# Substitutions in a nanobody directed at a putative prefoldin subunit 6

The target was putative prefoldin subunit 6 from leotiomyceta, possibly a single domain of it.

Target sequence: MEKTQQINNLSEDYQTIQRDLQSTIQSRQQLESQLQENKEIQREFANLANDANIYKMVGPVLLKQEKSEAVVAVDARVEFINNEIKKVEDKIKELSSKSEAIRVQIPA

Starting nanobody (VHH), numbered sequentially along the chain: EVQLVESGGGLVQAGGSLGLSCSASGLTFSTNIVGWYRQAPGKQREFVARIYATGFITYADTVKGRFTISRDNAKNTVYLQMNSLKPEDTAVYYCSSRLPNRSAYWGQGTLVTVSS

The predicted pose of the binder on its target:
């Protein structure tokens, strides 16, 4: 009875960690896609004239921005996303280690 | 399957206006880079306008100030409002959608003819 409850608790913990791991991996994929888009925007802005105006749609509103402001915003976004990816990668490593540690405790 | 369908093309007099739309199934415009391109007879397909998932927009120099790209995420539709049309705007207009660093999906195009 004690051993059966311990096995059930380990199995529930394992399943929870597996769901968290899958969700965290999905978050990393989304961040990577956002990163690649912002890098593509950086390359396109680099080819614009220095006095070019840039437009951004925010909901239904179309905003006009100076190139210098848009470049600063995109550069800051790239740095932010890189930092978020590092955090998520660390969490994936942590969850992967926890998952394996629990897995080896569950009898076949 | 992915399908992009352009509509709104037709015949218009120089100086006139025309609105194009592109509806998608099988993909979501809000997470994609969506663009308008055009191909005149005997010419290479050329970039017209692009909207990124972030909402940033760029235009070709030849249409800047006359054309406006916009997006309605609820309808999964992207628009191209064309004002002050010129005969040189005559072309088949194509909608495209892609993820960063990926190949684009294309619509079949809609013909715009601007008469003088």
């Amino acid at each position: 009875m004690e051993k059966t409850q311990q096995i059930n608790n380990l199995s529930e913990d394992y399943q929870t960690i597996q769901r968290d791991l899958q969700s965290t991996i999905q978050s990393r994929q989304q961040l990577e896609s956002q990163l690649q888009e912002n890098k593509e925007i950086q390359r396109e802005f680099a080819n614009l004239a220095n006095d070019a105006n840039i437009y951004k749609m925010v909901g239904p509103v179309l905003l006009k921005q100076e190139k210098s402001e848009a470049v600063v915003a995109v550069d800051a976004r790239v740095e932010f996303i890189n930092n978020e990816i590092k955090k998520v990668e660390d969490k994936i490593k942590e969850l992967s280690s926890k998952s394996e540690a629990i897995r080896v405790q569950i009898p076949a | 399957e992915v399908q992009l369908v352009e509509s709104g093309g037709g015949l218009v007099q120089a100086g006139g206006s025309l609105g194009l739309s592109c509806s998608a199934s099988g993909l979501t415009f809000s997470t994609n880079i969506v663009g308008w391109y055009r191909q005149a007879p005997g010419k290479q397909r050329e970039f017209v306008a692009r909207i990124y998932a972030t909402g940033f927009i760029t235009y070709a120099d030849t249409v800047k100030g006359r054309f406006t790209i916009s997006r309605d995420n609820a309808k999964n539709t992207v628009y191209l409002q064309m004002n002050s049309l010129k005969p040189e705007d005559t072309a088949v207009y194509y909608c495209s959608s892609r993820l960063p660093n990926r190949s684009a999906y294309w619509g079949q195009g809609t013909l715009v003819t601007v008469s003088s």

All structures and changes in binding described here were computed by structure prediction, and none was measured in the laboratory.

## CDR2 at the target's strand and helix

The first candidate carried G55A/I57P in the binder's CDR2, and predicted affinity was far lower than for the starting design, which remained the reference. Binder G55 and I57 had formed backbone hydrogen bonds with M57 and Y55 of a target strand, and I57 had also packed against Y55. After the substitutions, the complex could not be modelled with confidence. Proline lacks an amide hydrogen and may have disrupted the strand pairing, although its effect could not be separated from that of the alanine.

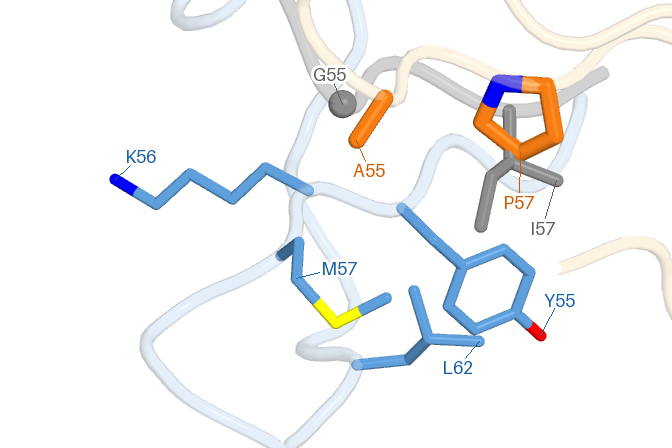
G55A/I57P beside target Y55, K56, M57 and L62, with old side chains in gray, new ones in orange and target residues in blue. The close-ups each come from a single predicted structure, whose polar contacts are dashed; the discussion ignores those that don't recur across predictions.

Y52F, also in CDR2, left predicted affinity essentially unchanged and was not retained. The tyrosine had rested against E37, E40 and I41 of a target helix and hydrogen-bonded to E44. Phenylalanine lost that bond but still lay against E37, I41 and E44, suggesting that the ring mattered more than its hydroxyl.

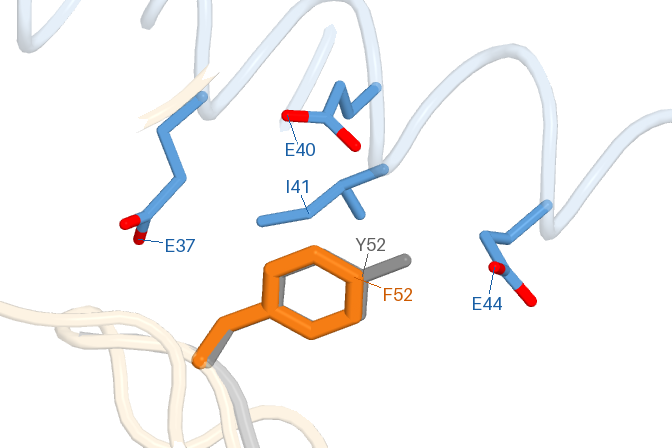
Y52F with target E37, E40, I41 and E44.

With A53S at the next binder position, the modelled interface improved, and this candidate became the reference. Serine kept the backbone hydrogen bond that alanine had made to target E37 and added one from its side chain. Binder I33 also came to rest against E37, while binder T54 lost its side-chain bond to it. A small hydroxyl suits a carboxylate partner, but the benefit may have come from this rearrangement as a whole.

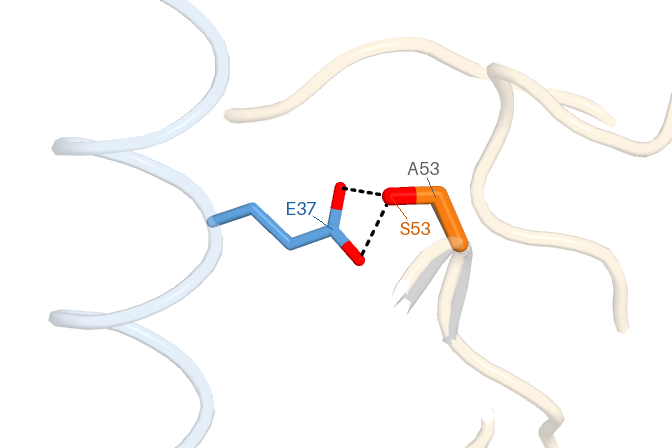
A53S beside target E37.

The R50Y candidate was predicted to bind more weakly than the new reference. Binder R50, in CDR2, had formed a salt bridge with target E44, whereas tyrosine found no stable partner on the target. A neutral ring was probably a poor replacement for a flexible, positive side chain facing an acidic helix.

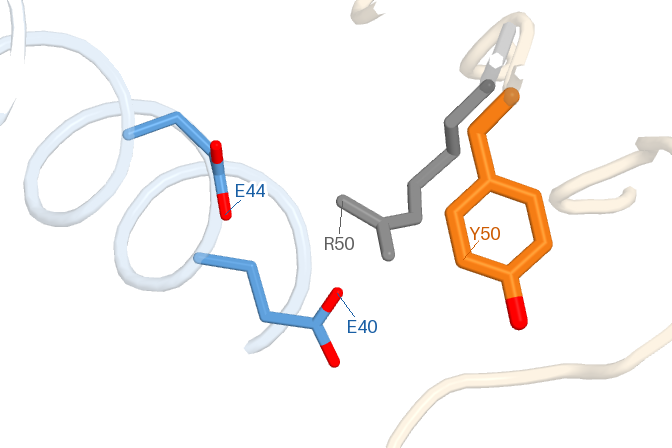
R50Y with target E40 and E44.

G55A, now tested alone, caused a large deterioration of the modelled interface. Alanine preserved the backbone bond to target M57 and even packed against that residue. Elsewhere, binder F56 lost contact with target I41, and binder Y52 switched its hydrogen bond from target E40, its partner in this reference, to E44. The local contacts did not explain the loss, but the loop may need a backbone conformation that glycine adopts most easily.

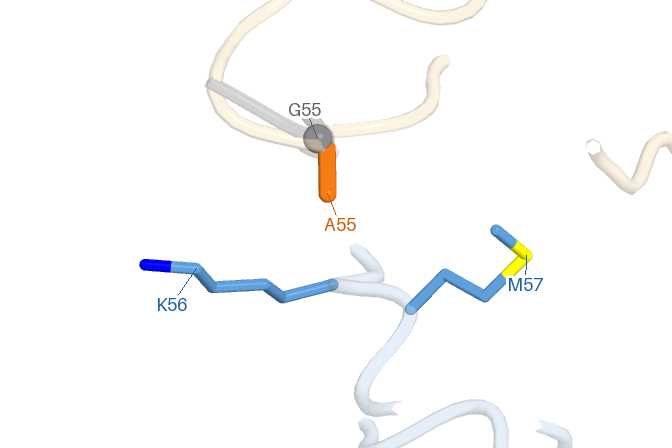
G55A beside target K56 and M57.

Predicted affinity was also lower for G55N/I57T. Both binder positions kept their backbone pairing and gained side-chain hydrogen bonds to the target backbone, N55 at M57 and T57 at Y55. Asparagine also leaned on target M57, but the packing of binder I57 on target Y55 and of binder framework S70 on M57 disappeared. The penalty was milder than for G55A, perhaps because asparagine tolerates glycine-like conformations, though neither substitution was tested alone.

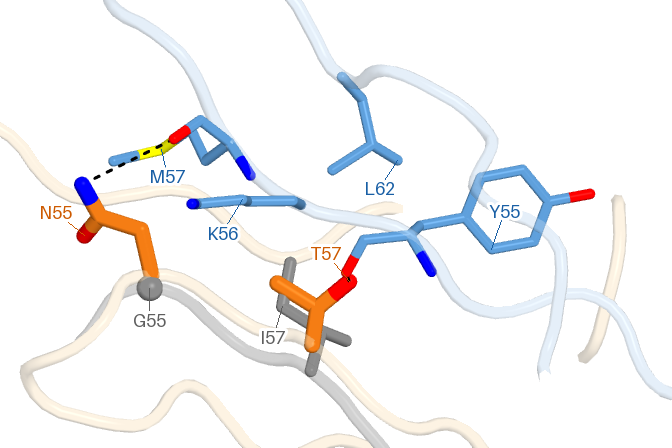
G55N/I57T with target Y55, K56, M57 and L62.

The R50F candidate was predicted to bind far more weakly than the reference. Phenylalanine could not reproduce the arginine's salt bridge to target E44, and no reliable binding arrangement emerged. Together with R50Y, this suggested that an aromatic ring was ill suited to this charged part of the interface.

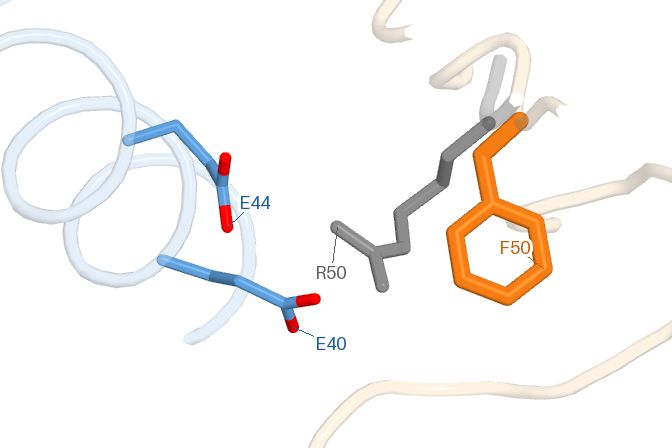
R50F with target E40 and E44.

## CDR3 and CDR2 around the acidic helix

P100V, in CDR3, made no appreciable difference to predicted affinity and was set aside. Valine covered target Q36 and E37, as proline had, and reached S33 as well. The model lost both the hydrogen bond from binder N101 to target Q36 and the salt bridge from binder R50 to target E44. The added packing may have compensated, or the penalties at position 50 may have reflected more than the missing bridge.

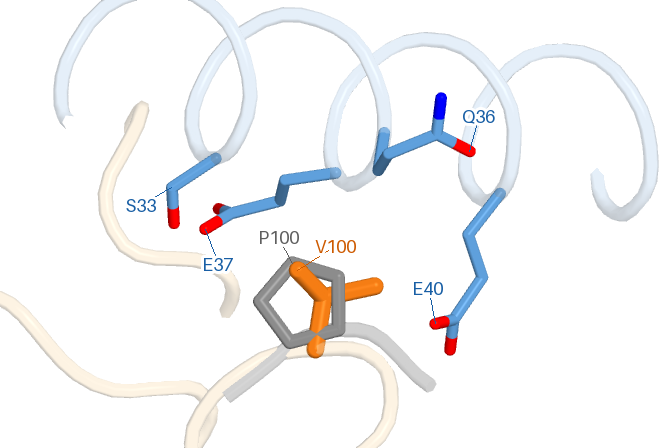
P100V with target S33, Q36, E37 and E40.

Y52L lowered predicted affinity sharply. In the reference, the binder's tyrosine lay across target E37, E40 and I41 and hydrogen-bonded to E40; with leucine, the placement of the nanobody became uncertain. Since phenylalanine had been tolerated, hydrophobicity alone seemed insufficient, and a broad, flat ring was the likely requirement.

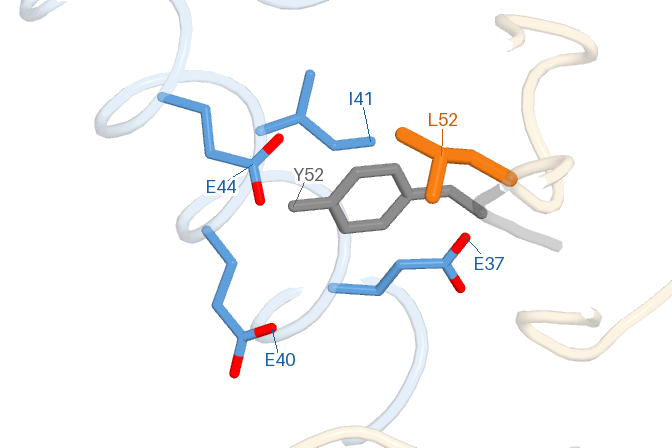
Y52L with target E37, E40, I41 and E44.

## CDR2 between the strand and the helices

With G55I, the modelled interface deteriorated greatly. Isoleucine kept the backbone bond to target M57 and added packing on target K56. Binder I57 replaced binder I51 against M57, and binder Y52 moved from target E40 to E44. As with alanine, new contacts failed to make up for removing glycine, consistent with a conformational constraint that a β-branched residue would meet poorly.

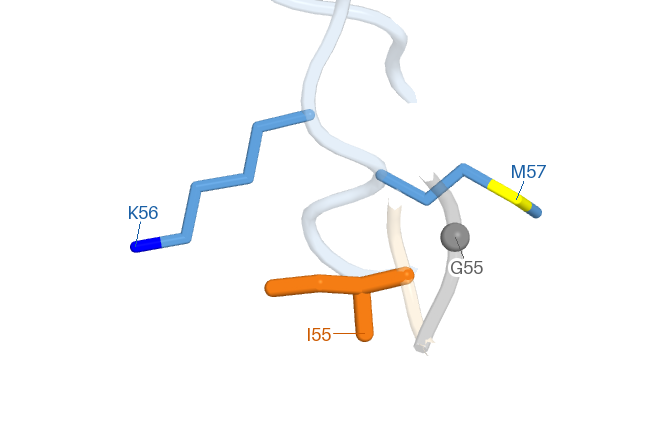
G55I beside target K56 and M57.

The T54S candidate was predicted to bind about as tightly as the reference and was not carried forward. Serine retained the threonine's backbone bond to target E37 and added a side-chain bond, while binder I33 lost its contact with that glutamate. With binder S53 already supplying a hydroxyl, a second may have offered little.

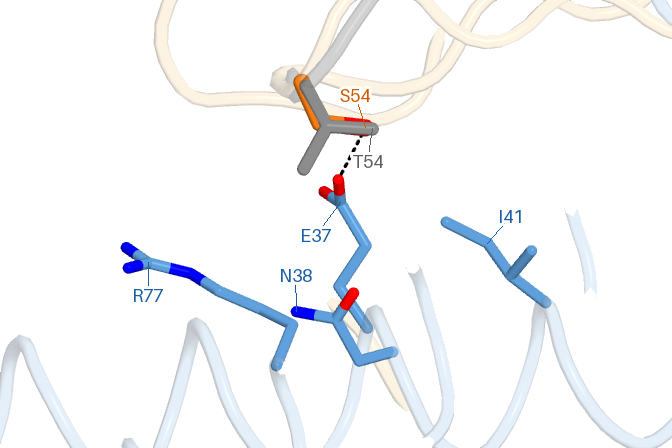
T54S with target E37, N38, I41 and R77.

For F56W, predicted affinity was higher, and the substitution joined A53S in the reference. Binder F56 had sat among target I41 and F45 from one helix, I54 and K56 from the strand, and V74 from another helix. Tryptophan kept all these contacts and extended to target Q65, A70 and A73, so the larger ring probably filled this mostly hydrophobic pocket more completely. Nearby, binder Y52 shifted from target E40 to E44, binder T54 met target I41, and binder S70 left target M57.

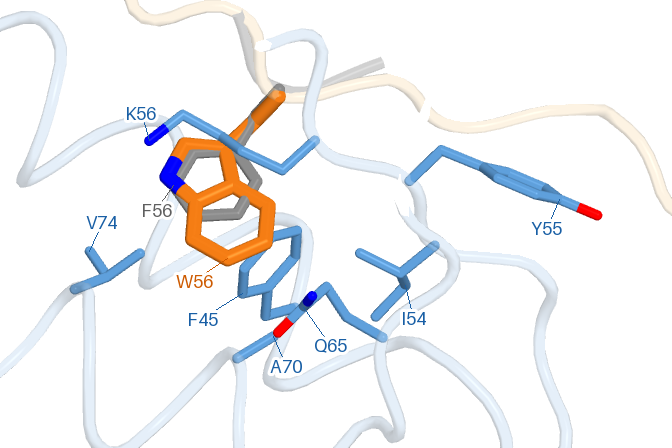
F56W among target F45, I54, Y55, K56, Q65, A70 and V74.

## The three loops near target E37 and E40

N101G, in CDR3, left the modelled interface about as good as before and was not adopted. Glycine gave up the asparagine's hydrogen bond to target Q36 but kept the backbone bond to target E40. Binder T54 also lost its backbone bond to target E37. The side chain at binder position 101 therefore appeared to contribute little.

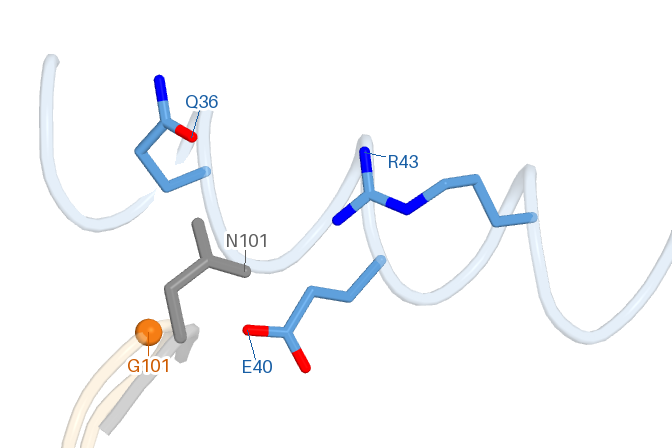
N101G with target Q36, E40 and R43.

Y52F, repeated in the presence of W56, again left predicted affinity level, and tyrosine stayed. The ring kept its place against target E37, I41 and E44, while the hydroxyl's bond to E44 and the backbone bond from binder T54 to target E37 were lost. The hydroxyl thus seemed dispensable in both backgrounds.

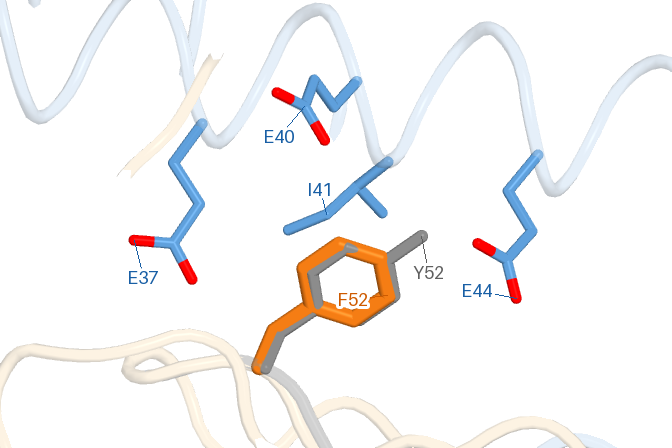
Y52F in the W56 background, with target E37, E40, I41 and E44.

The I33R candidate, altered in CDR1, was predicted to bind much more weakly. Isoleucine had packed against target E37, but arginine only grazed E37 and E40 and formed no salt bridge, despite its complementary charge. The backbone bond of binder T54 moved from target E37 to K56, suggesting that the long side chain had disturbed the seating of CDR2.

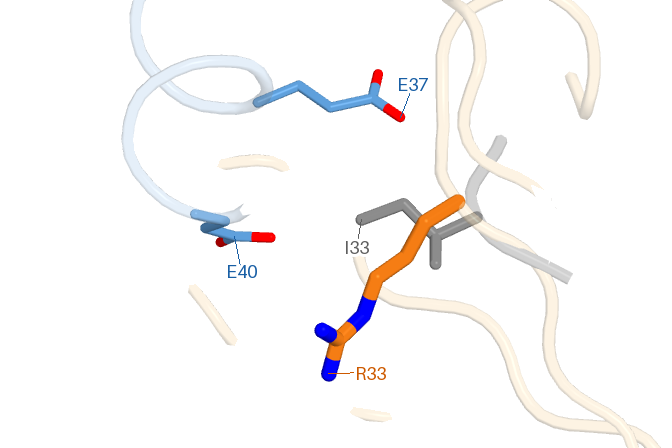
I33R beside target E37 and E40.

S53L also produced a large fall in predicted affinity. Leucine kept the backbone bond to target E37 but replaced the serine's side-chain bond with packing. Binder I33 lost target E37, binder N101 lost target Q36, and binder T54 left target I41 and gained a backbone bond to target K56. Because alanine had served here without a hydroxyl, bulk beside the glutamate was the more plausible cause.

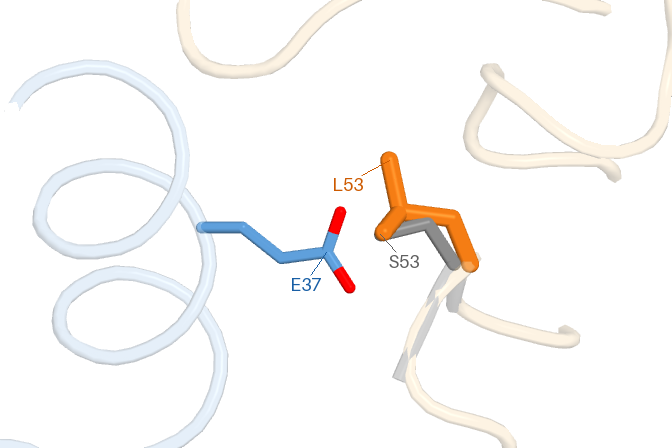
S53L beside target E37.

When the leucine was combined with a CDR3 substitution in S53L/N101Y, predicted affinity was again far below that of the reference. Binder L53 made the same contacts as before. Binder Y101 lost the bond to target Q36 but kept its backbone bond to target E40, added a bond to that residue's backbone, and lay against target E40 and R43. These additions did not rescue the leucine, which was sufficient for a large loss, and the tyrosine's own effect remained unknown.

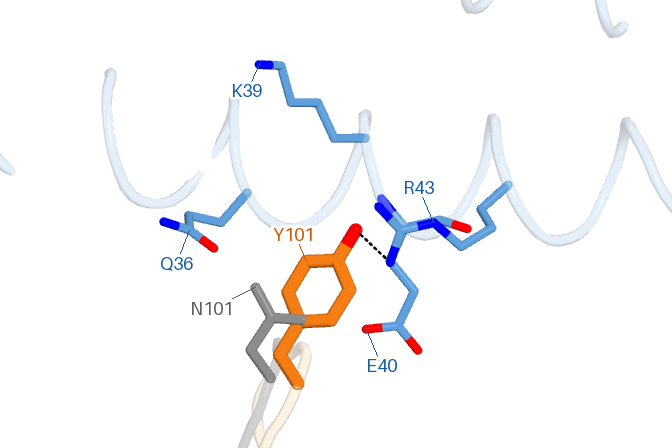
N101Y with target Q36, K39, E40 and R43.

The S53A/T54S candidate was predicted to bind more tightly and became the reference. Both binder positions kept their backbone bonds to target E37, while the side-chain bond passed from position 53 to S54. Packing of binder T54 on target I41 and of binder I33 on target E37 was lost. The contacts alone did not explain the gain, and neither substitution could be credited separately: before W56 was introduced, T54S had been neutral and serine had been preferred at 53. The best position for the hydroxyl apparently depended on its surroundings.

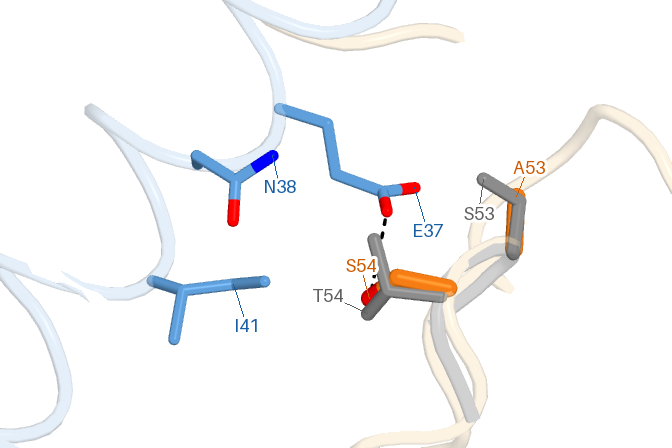
S53A/T54S with target E37, N38 and I41.

## What the target asks of a binder

The S53A/T54S candidate was the best overall. With alanine restored at position 53, it differed from the start only by T54S/F56W, yet its predicted affinity was far higher and its interface was modelled with confidence.

Final nanobody sequence: EVQLVESGGGLVQAGGSLGLSCSASGLTFSTNIVGWYRQAPGKQREFVARIYASGWITYADTVKGRFTISRDNAKNTVYLQMNSLKPEDTAVYYCSSRLPNRSAYWGQGTLVTVSS

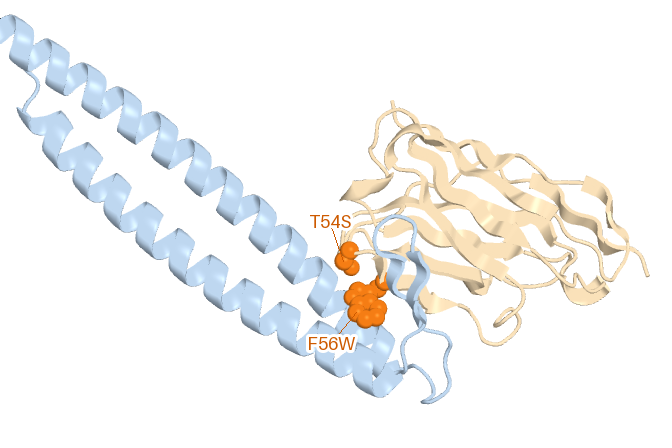
The whole final complex, with the target in pale blue, the binder in pale orange and side chains that differ from the start as orange spheres.

The predictions favored an interface carried mainly by CDR2. Against the target strand, they favored glycine at binder position 55 and retention of I57, whose backbones paired with target M57 and Y55. Between them, tryptophan was preferred to phenylalanine at binder position 56, in the pocket lined by target I41, F45, I54 and V74.

Along the acidic helix, the models favored arginine at binder position 50, facing target E44, and tyrosine or phenylalanine at 52. Binder positions 53 and 54 did best with small residues offering backbone bonds and one hydroxyl to target E37. In CDR3, R98 formed a salt bridge with target E40 but was never varied, while positions 100 and 101 tolerated valine and glycine, respectively.

The predictions argued against replacing binder G55, and against an aromatic ring at 50, leucine at 52 or 53, and arginine at 33. Proline at 57 was suspect but never tested alone. Additional contacts were favored when they appeared to fill available space, as at 56, and did not compensate where they seemed to disturb the fit of CDR2.